# Mutating a nanobody against a YjgF-like protein

The target was a YjgF-like protein from Saccharomycetales, possibly a single domain of it.

Target sequence: MSNTIEKLSWGSIGKSEHPLLAPAYSFENLVYTSGSIGANEDGTFPPTAAAQAENAIKGLQKVLQAAGSDLDMVLKVLLFVNKSEDAAAVNAVYKKYFPSMPGRSCILVGFPNPEILVELECVAVKKSKAKL

Starting nanobody (VHH) sequence: QVQLVESGGGLVQAGGSLRLSCVVSGSISSFNIMGWYRQAPGKQRELVAAIIGETDTTYVDSVKGRFTISKDNAKKTVYLQMNSLKPEDTADYFCNLRLDSLNGPEVWGQGTQVTVSS

A model of the two together, with the target as the first chain:
Amino acid sequence: MSNTIEKLSWGSIGKSEHPLLAPAYSFENLVYTSGSIGANEDGTFPPTAAAQAENAIKGLQKVLQAAGSDLDMVLKVLLFVNKSEDAAAVNAVYKKYFPSMPGRSCILVGFPNPEILVELECVAVKKSKAKL
Amino acid sequence: QVQLVESGGGLVQAGGSLRLSCVVSGSISSFNIMGWYRQAPGKQRELVAAIIGETDTTYVDSVKGRFTISKDNAKKTVYLQMNSLKPEDTADYFCNLRLDSLNGPEVWGQGTQVTVSS
Repeated sequence: MSNTIEKLSWGSIGKSEHPLLAPAYSFENLVYTSGSIGANEDGTFPPTAAAQAENAIKGLQKVLQAAGSDLDMVLKVLLFVNKSEDAAAVNAVYKKYFPSMPGRSCILVGFPNPEILVELECVAVKKSKAKL
Repeated sequence: QVQLVESGGGLVQAGGSLRLSCVVSGSISSFNIMGWYRQAPGKQRELVAAIIGETDTTYVDSVKGRFTISKDNAKKTVYLQMNSLKPEDTADYFCNLRLDSLNGPEVWGQGTQVTVSS
């Protein structure tokens, strides 16, 4: 049994080191991610919550894959939405990526950056390793 | 549309000082982390210093006590004061703006070269 915590490096997802947070940590076979928001690759935000949700989920997927997991191995999601009227559109995108229906909380929040409409984070399980 | 322009690099003898400047044009309100990174030849780009919010600063261990990051909101400028410079500080220095999340926006300047002779 290992007590080792493993920090996922920013380099593993093609990014420079961040001064405040890691993309994810793993303990045993569990992966805990930071929150993912929905910026485009050029740093702009799409104007709709649905488009931001899709970007945020794809960004989360890259982190999970770098940690030996994927979206189909997610156990728990925290979903943060800025406006209640956006929830239906966000859920429509969410359902495409989480058909396994992991445990979930969806909470209305304010964001410090007014362009952010959605953020999510998750706990997932690493994919099985081959037996020795 | 945010752009960053670094200046203040150059050649300096070991033990000397330089002050780097990063002028931000465009809206800065989309970011809450301002940082300096460096990349030596053949090495990966590494964090040097960052300001989180208005006053929370962090430094990598190799520069603590020698480098100071600061900002001037009126001039939209981020500074890196580099004292007691060592040859291992030789690198391209880059300014960066980002958010404290995954898949957030980030903006890089084009860099300014610092060379510290022994």

The site comprised the target's K15–P23 loop, its S34–A39 stretch and a nearby helix carrying G59 and V63, with further contacts around F45 and N113. The binder's framework and all its CDR loops met the first of these, while CDR3 reached on toward the helix. Numbering is sequential along each chain, without an antibody scheme.

Every structure and binding outcome here came from computation, not measurement. Each mutant was built on and compared with the reference, the best design up to that point.

## 1. T58F+E106D

In this binder, T58F+E106D did not appreciably alter predicted binding. In CDR2, F58 rested on target P19, which threonine had only grazed, while the shorter D106 in CDR3 lost a faint contact with target K15. Neither mutation was kept.

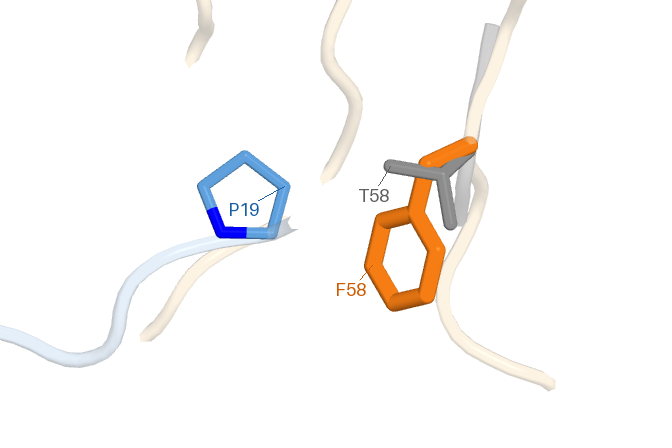
T58F beside target P19, with the old side chain gray, the new one orange and the target blue. Only one of the repeated predictions is pictured each time, with dashes for its possible hydrogen bonds; the text goes by what most predictions agree on, which may be fewer bonds.

## 2. R98H+L99Q

The R98H+L99Q mutant's predicted affinity sank far below the reference's. In CDR3, R98 had hydrogen-bonded to the backbone of target S16 and E17; histidine lay against target H18 and P19 without those bonds. Binder Q99 gained contact with target I37. Losing arginine's reach was a plausible cause, though not isolated.

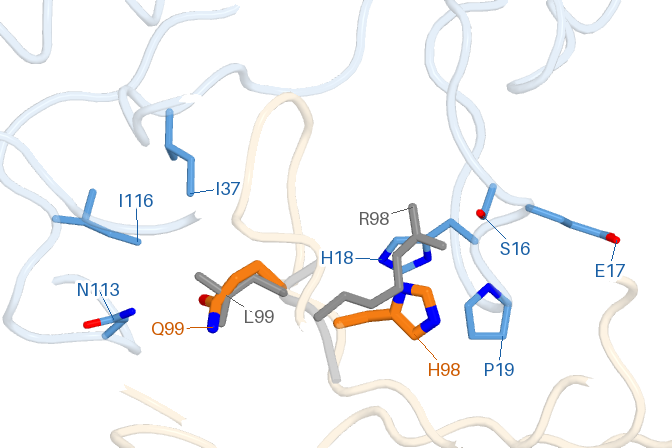
R98H+L99Q near target S16–P19 and I37.

## 3. M34L+L102I+G104A

M34L+L102I+G104A versus the reference: computed to be about equivalent. Binder position 34, in CDR1, stayed off the interface. In CDR3, I102 occupied leucine's pocket among target W10, P23 and V63 but lost a backbone hydrogen bond to target I37, while A104 gained one to target K15. The reference stood.

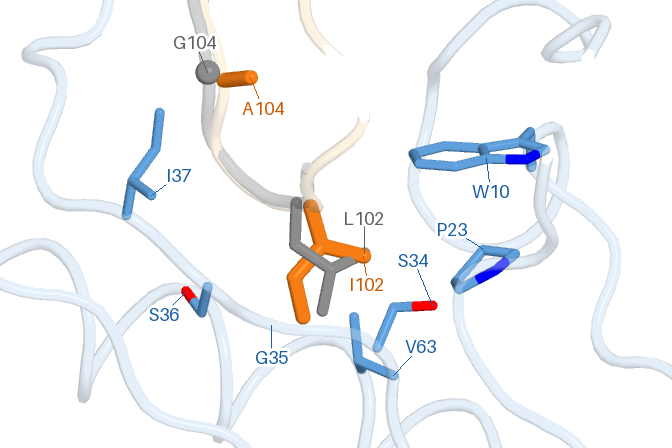
L102I and G104A among target W10, P23, S34–I37 and V63.

## 4. R98N+S101E

The prediction for R98N+S101E: a large setback. Binder N98 still touched target H18 but lacked arginine's backbone bonds. In the same CDR3 loop, E101 kept serine's contact with target I37 while bringing negative charge near target E119. Lost bonds, repulsion or both could have been responsible.

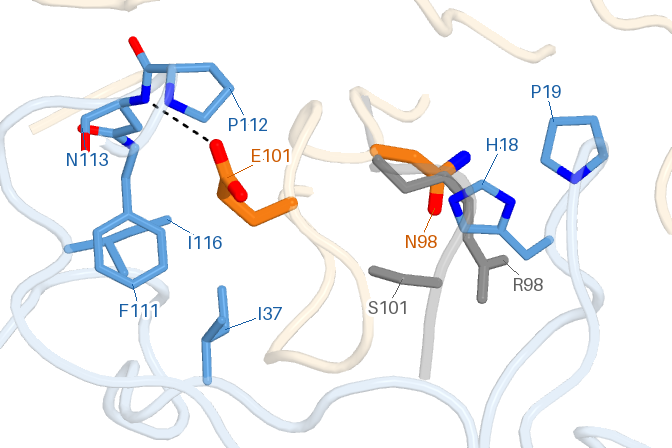
R98N+S101E near target H18, P19 and I37, with the old binder overlaid on the new pose.

## 5. D100Y+L102I+G104A

After D100Y+L102I+G104A, the binder was expected to hold on about as tightly as the reference. In CDR3, D100 had leaned on target L20, whereas tyrosine only brushed that area. Binder I102 and A104 behaved much as before, and S101 gained bonds to the target backbone while N103 lost some. These shifts may have cancelled out, and nothing was kept.

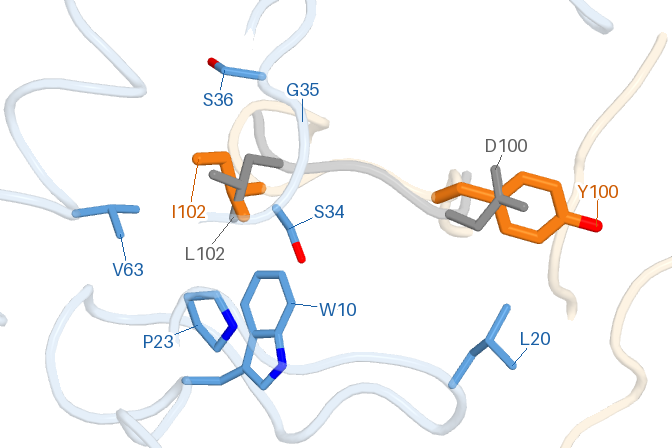
D100Y and L102I near target W10, L20, P23 and V63.

## 6. A50F

Modeling A50F suggested that it severely impaired binding. Both side chains contacted target P19 from CDR2, but the binder lost the S30 bond to target N113 and the D100 contact with target L20. The ring was probably too bulky for a space that suited a methyl group.

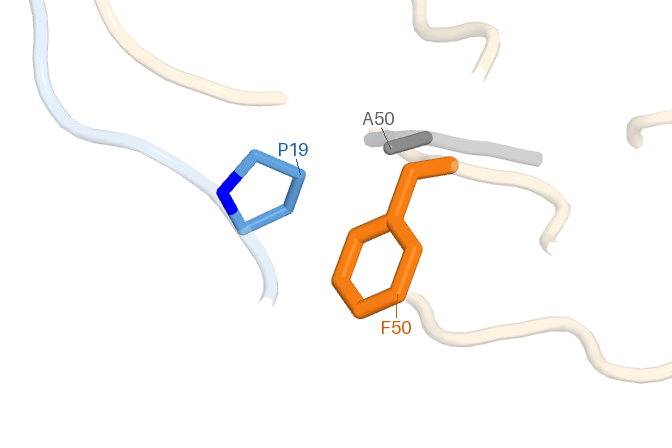
A50F against target P19.

## 7. L102E+P105Q

In this binder, L102E+P105Q sharply reduced predicted binding. In CDR3, L102 had filled its largely nonpolar pocket, and P105 had lain on target G43 and F45. The mutant could not be placed reliably, so its contacts were unknown. Burying a charge or giving up proline's rigidity might each have been costly.

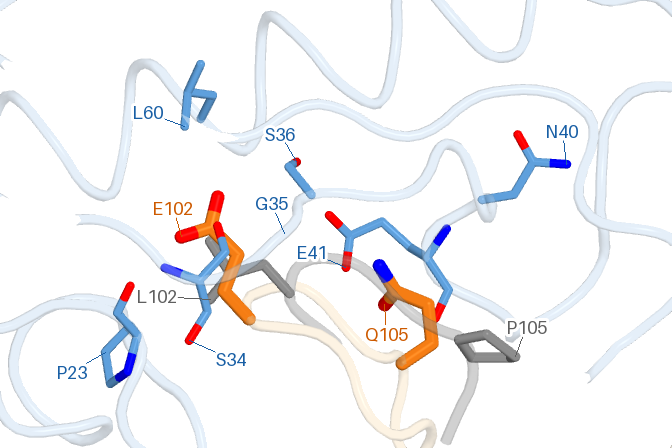
L102E+P105Q with target P23, S34–S36 and L60.

## 8. L99R

The L99R mutant's predicted affinity rose above the reference's. This CDR3 position kept its backbone hydrogen bond to target H18, and the longer side chain now reached target I37 and I116, probably covering nonpolar surface that leucine had missed. Binder E106 also formed a salt bridge with target K15. This mutant became the reference.

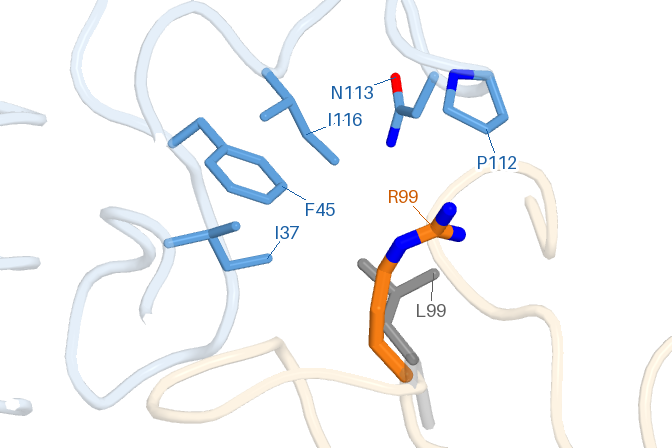
L99R near target I37, F45 and I116.

## 9. D100N

D100N versus the reference: predicted to be weaker. The mutation removed a CDR3 charge with little change in shape, and both residues touched target L20. The contacts did not explain the decline.

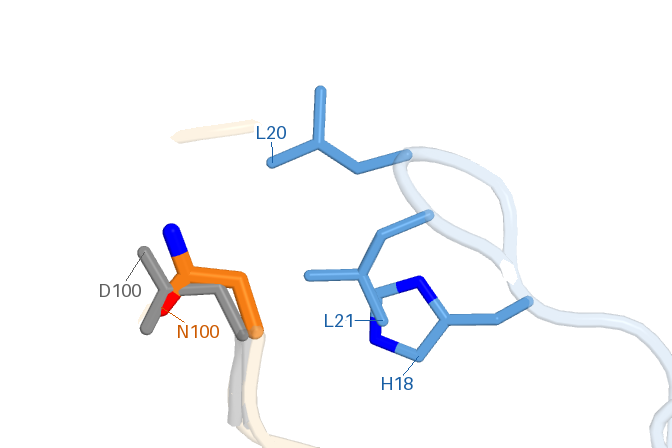
D100N beside target H18, L20 and L21.

## 10. R99Y+D100S+L102I

The computed verdict on R99Y+D100S+L102I: an improvement. Binder Y99 preserved arginine's contacts, offering an aromatic face to target I37 and I116. Binder S100 only skimmed target L20, and I102 traded target W10 for G59 while retaining its backbone bonds. No single mutation could be credited, and all were carried forward.

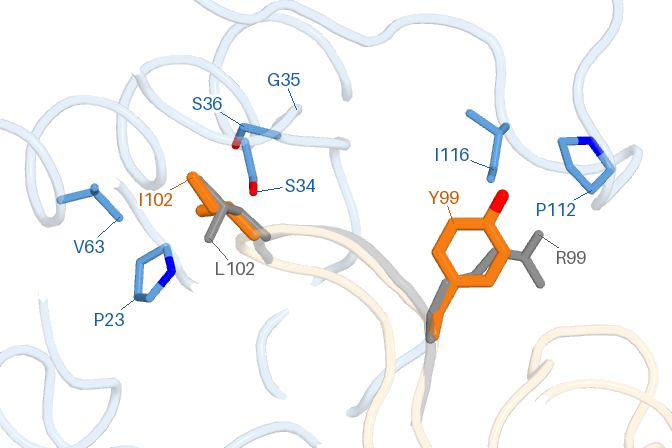
R99Y and L102I among target P23, S34–S36, V63 and I116.

## 11. Y99G

After Y99G, the binder was predicted to hold on more loosely than the reference. Glycine maintained the backbone bond to target H18 but had no side chain to cover target I37 and I116, and the binder's E106 salt bridge also vanished. This supported a role for a large side chain at position 99.

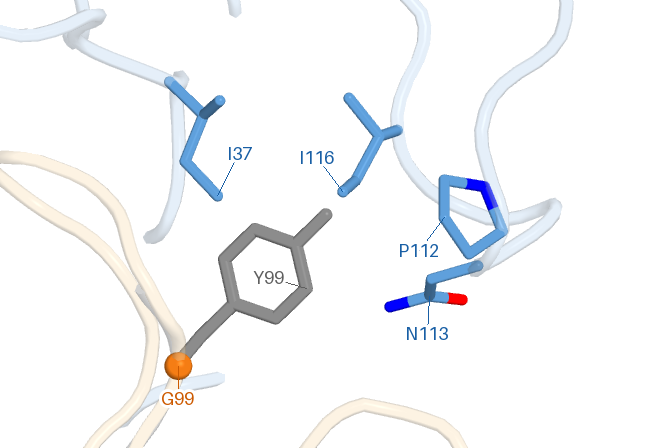
Y99G near target I37, P112, N113 and I116.

## 12. G104T+E106Y

When modeled, G104T+E106Y appeared to impair binding greatly. Like glycine, binder T104 hardly met target I37 and A39. Binder Y106 replaced the salt bridge to target K15 with simple contact and added hydrogen bonds to target S16. The lost charge pair or a branched residue straining CDR3 could have explained the drop.

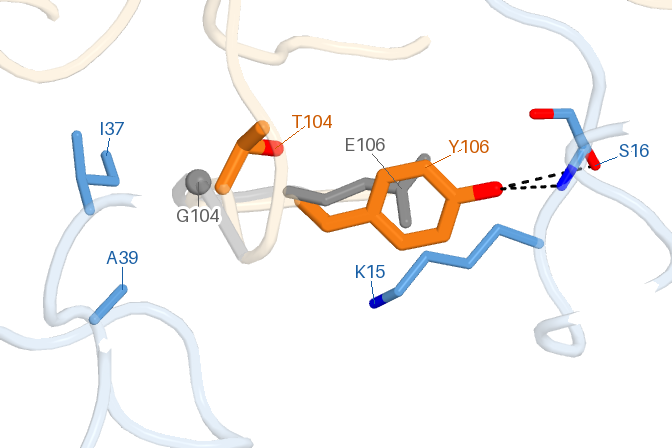
G104T+E106Y with target K15, S16, I37 and A39.

## 13. S29H+I33T+S101D

In this binder, S29H+I33T+S101D greatly reduced computed binding. In CDR1, H29 made fuller contact with target N113, and T33 stayed on target P19 while bonding to H18. Binder D101 approached the like charge of target E119, and binder R98 lost its bond to target E17. The echo of S101E suggested repulsion, although neither acid was tested alone.

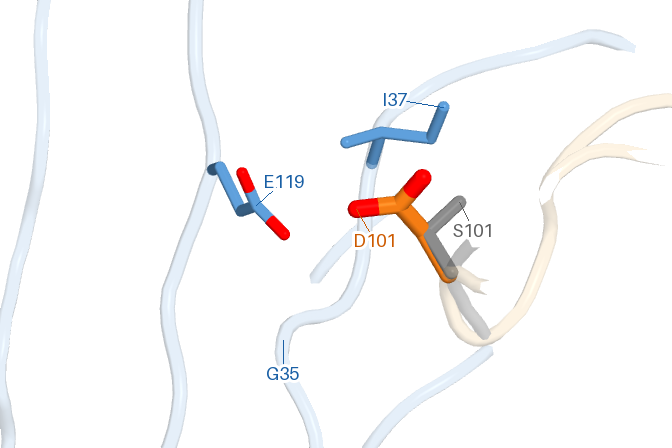
S101D near target G35, I37 and E119.

## 14. S29Q+T58V

The S29Q+T58V mutant's computed affinity climbed above the reference's. Binder Q29 lost serine's faint contact with target N113, and V58 grazed target P19 as threonine had, so direct contacts explained little. Elsewhere, binder F31 settled onto target P112 and N113, I33 moved from target P19 to L20, and S30 lost its hydrogen bonds. A resettling of CDR1 may have helped. Both mutations were kept.

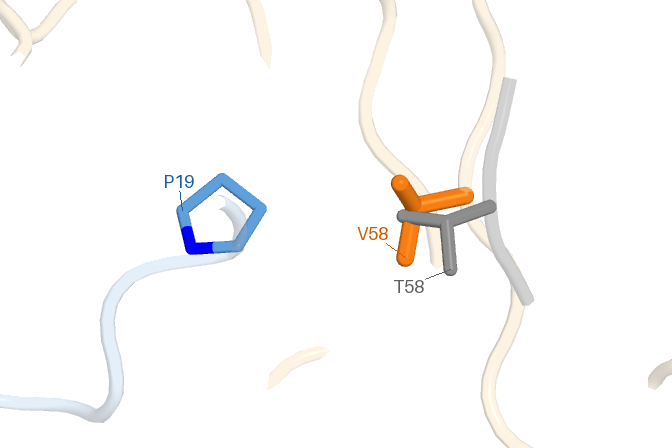
T58V beside target P19.

## 15. V58I+N103Y

V58I+N103Y versus the reference: much weaker in the prediction. Binder I58 sat more fully on target P19. In CDR3, N103 had hydrogen-bonded to the backbone of target I37 and A39; tyrosine instead spread across target I13, K15 and the helix around K62. Broader contact apparently could not replace those bonds.

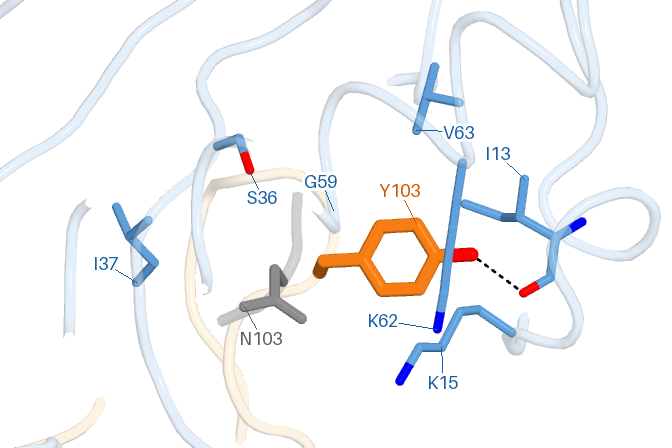
N103Y among target I13, K15, I37, G59, K62 and V63.

## 16. G104L

The prediction for G104L: a major setback. Where glycine had made little contact, leucine pressed against target K15, G59 and K62. Meanwhile, binder Y99 lost target I116, I102 lost target G59, and N103 lost its backbone-to-backbone bond with target A39. The added bulk probably displaced CDR3.

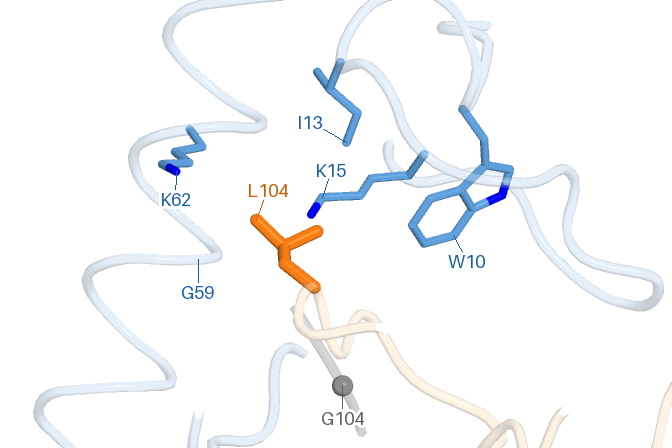
G104L near target K15, G59 and K62, with the old binder overlaid on the new pose.

## 17. V58I+N103D

After V58I+N103D, the binder was expected to grip more loosely than the reference. Binder I58 reached target P19 and L20. Binder D103 bonded to target S36 and I37 but no longer to A39, and neighboring I102 lost some pocket contacts. Unlike asparagine, a charged aspartate side chain cannot donate hydrogen bonds, a likely cause, although V58I was never tested alone.

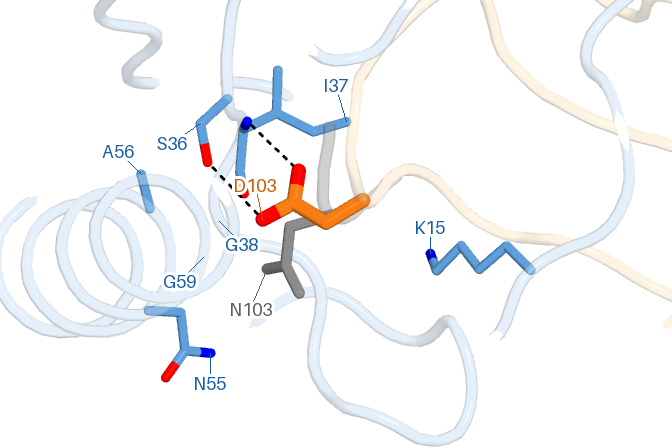
N103D near target S36, I37, N55 and G59.

## The final design and what the target wants

The best design was mutant 14, which carried S29Q+T58V+L99Y+D100S+L102I relative to the start. It was predicted to bind far better than the starting nanobody, with a confidently modeled interface.

Final sequence: QVQLVESGGGLVQAGGSLRLSCVVSGSIQSFNIMGWYRQAPGKQRELVAAIIGETDTVYVDSVKGRFTISKDNAKKTVYLQMNSLKPEDTADYFCNLRYSSINGPEVWGQGTQVTVSS

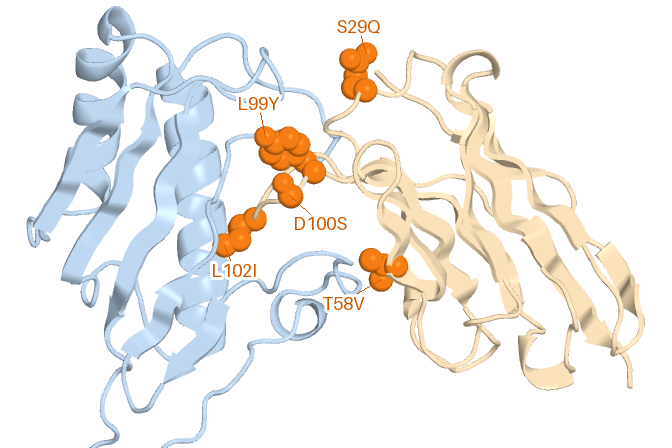
The final complex, with the target pale blue, the binder pale orange and the mutated side chains as orange spheres.

The predictions favored an interface carried by CDR3: arginine at 98 bonding to the backbone of target S16 and E17, tyrosine or arginine at 99 covering target I37 and I116, isoleucine or leucine at 102 in the pocket, and asparagine at 103 bonding to target I37 and A39. Around these, the best design had binder P105 on target F45, E106 paired with target K15, F31 near target P112, and nonpolar side chains against target P19 and L20.

They disfavored bulk at binder positions 50 and 104, where alanine and glycine sufficed, and removal of the side chain at 99. Less certainly, since these came in combination, they disfavored replacing binder R98 or putting acids at 101–103. Added contacts were a poor guide when they came at the expense of existing hydrogen bonds to the target backbone.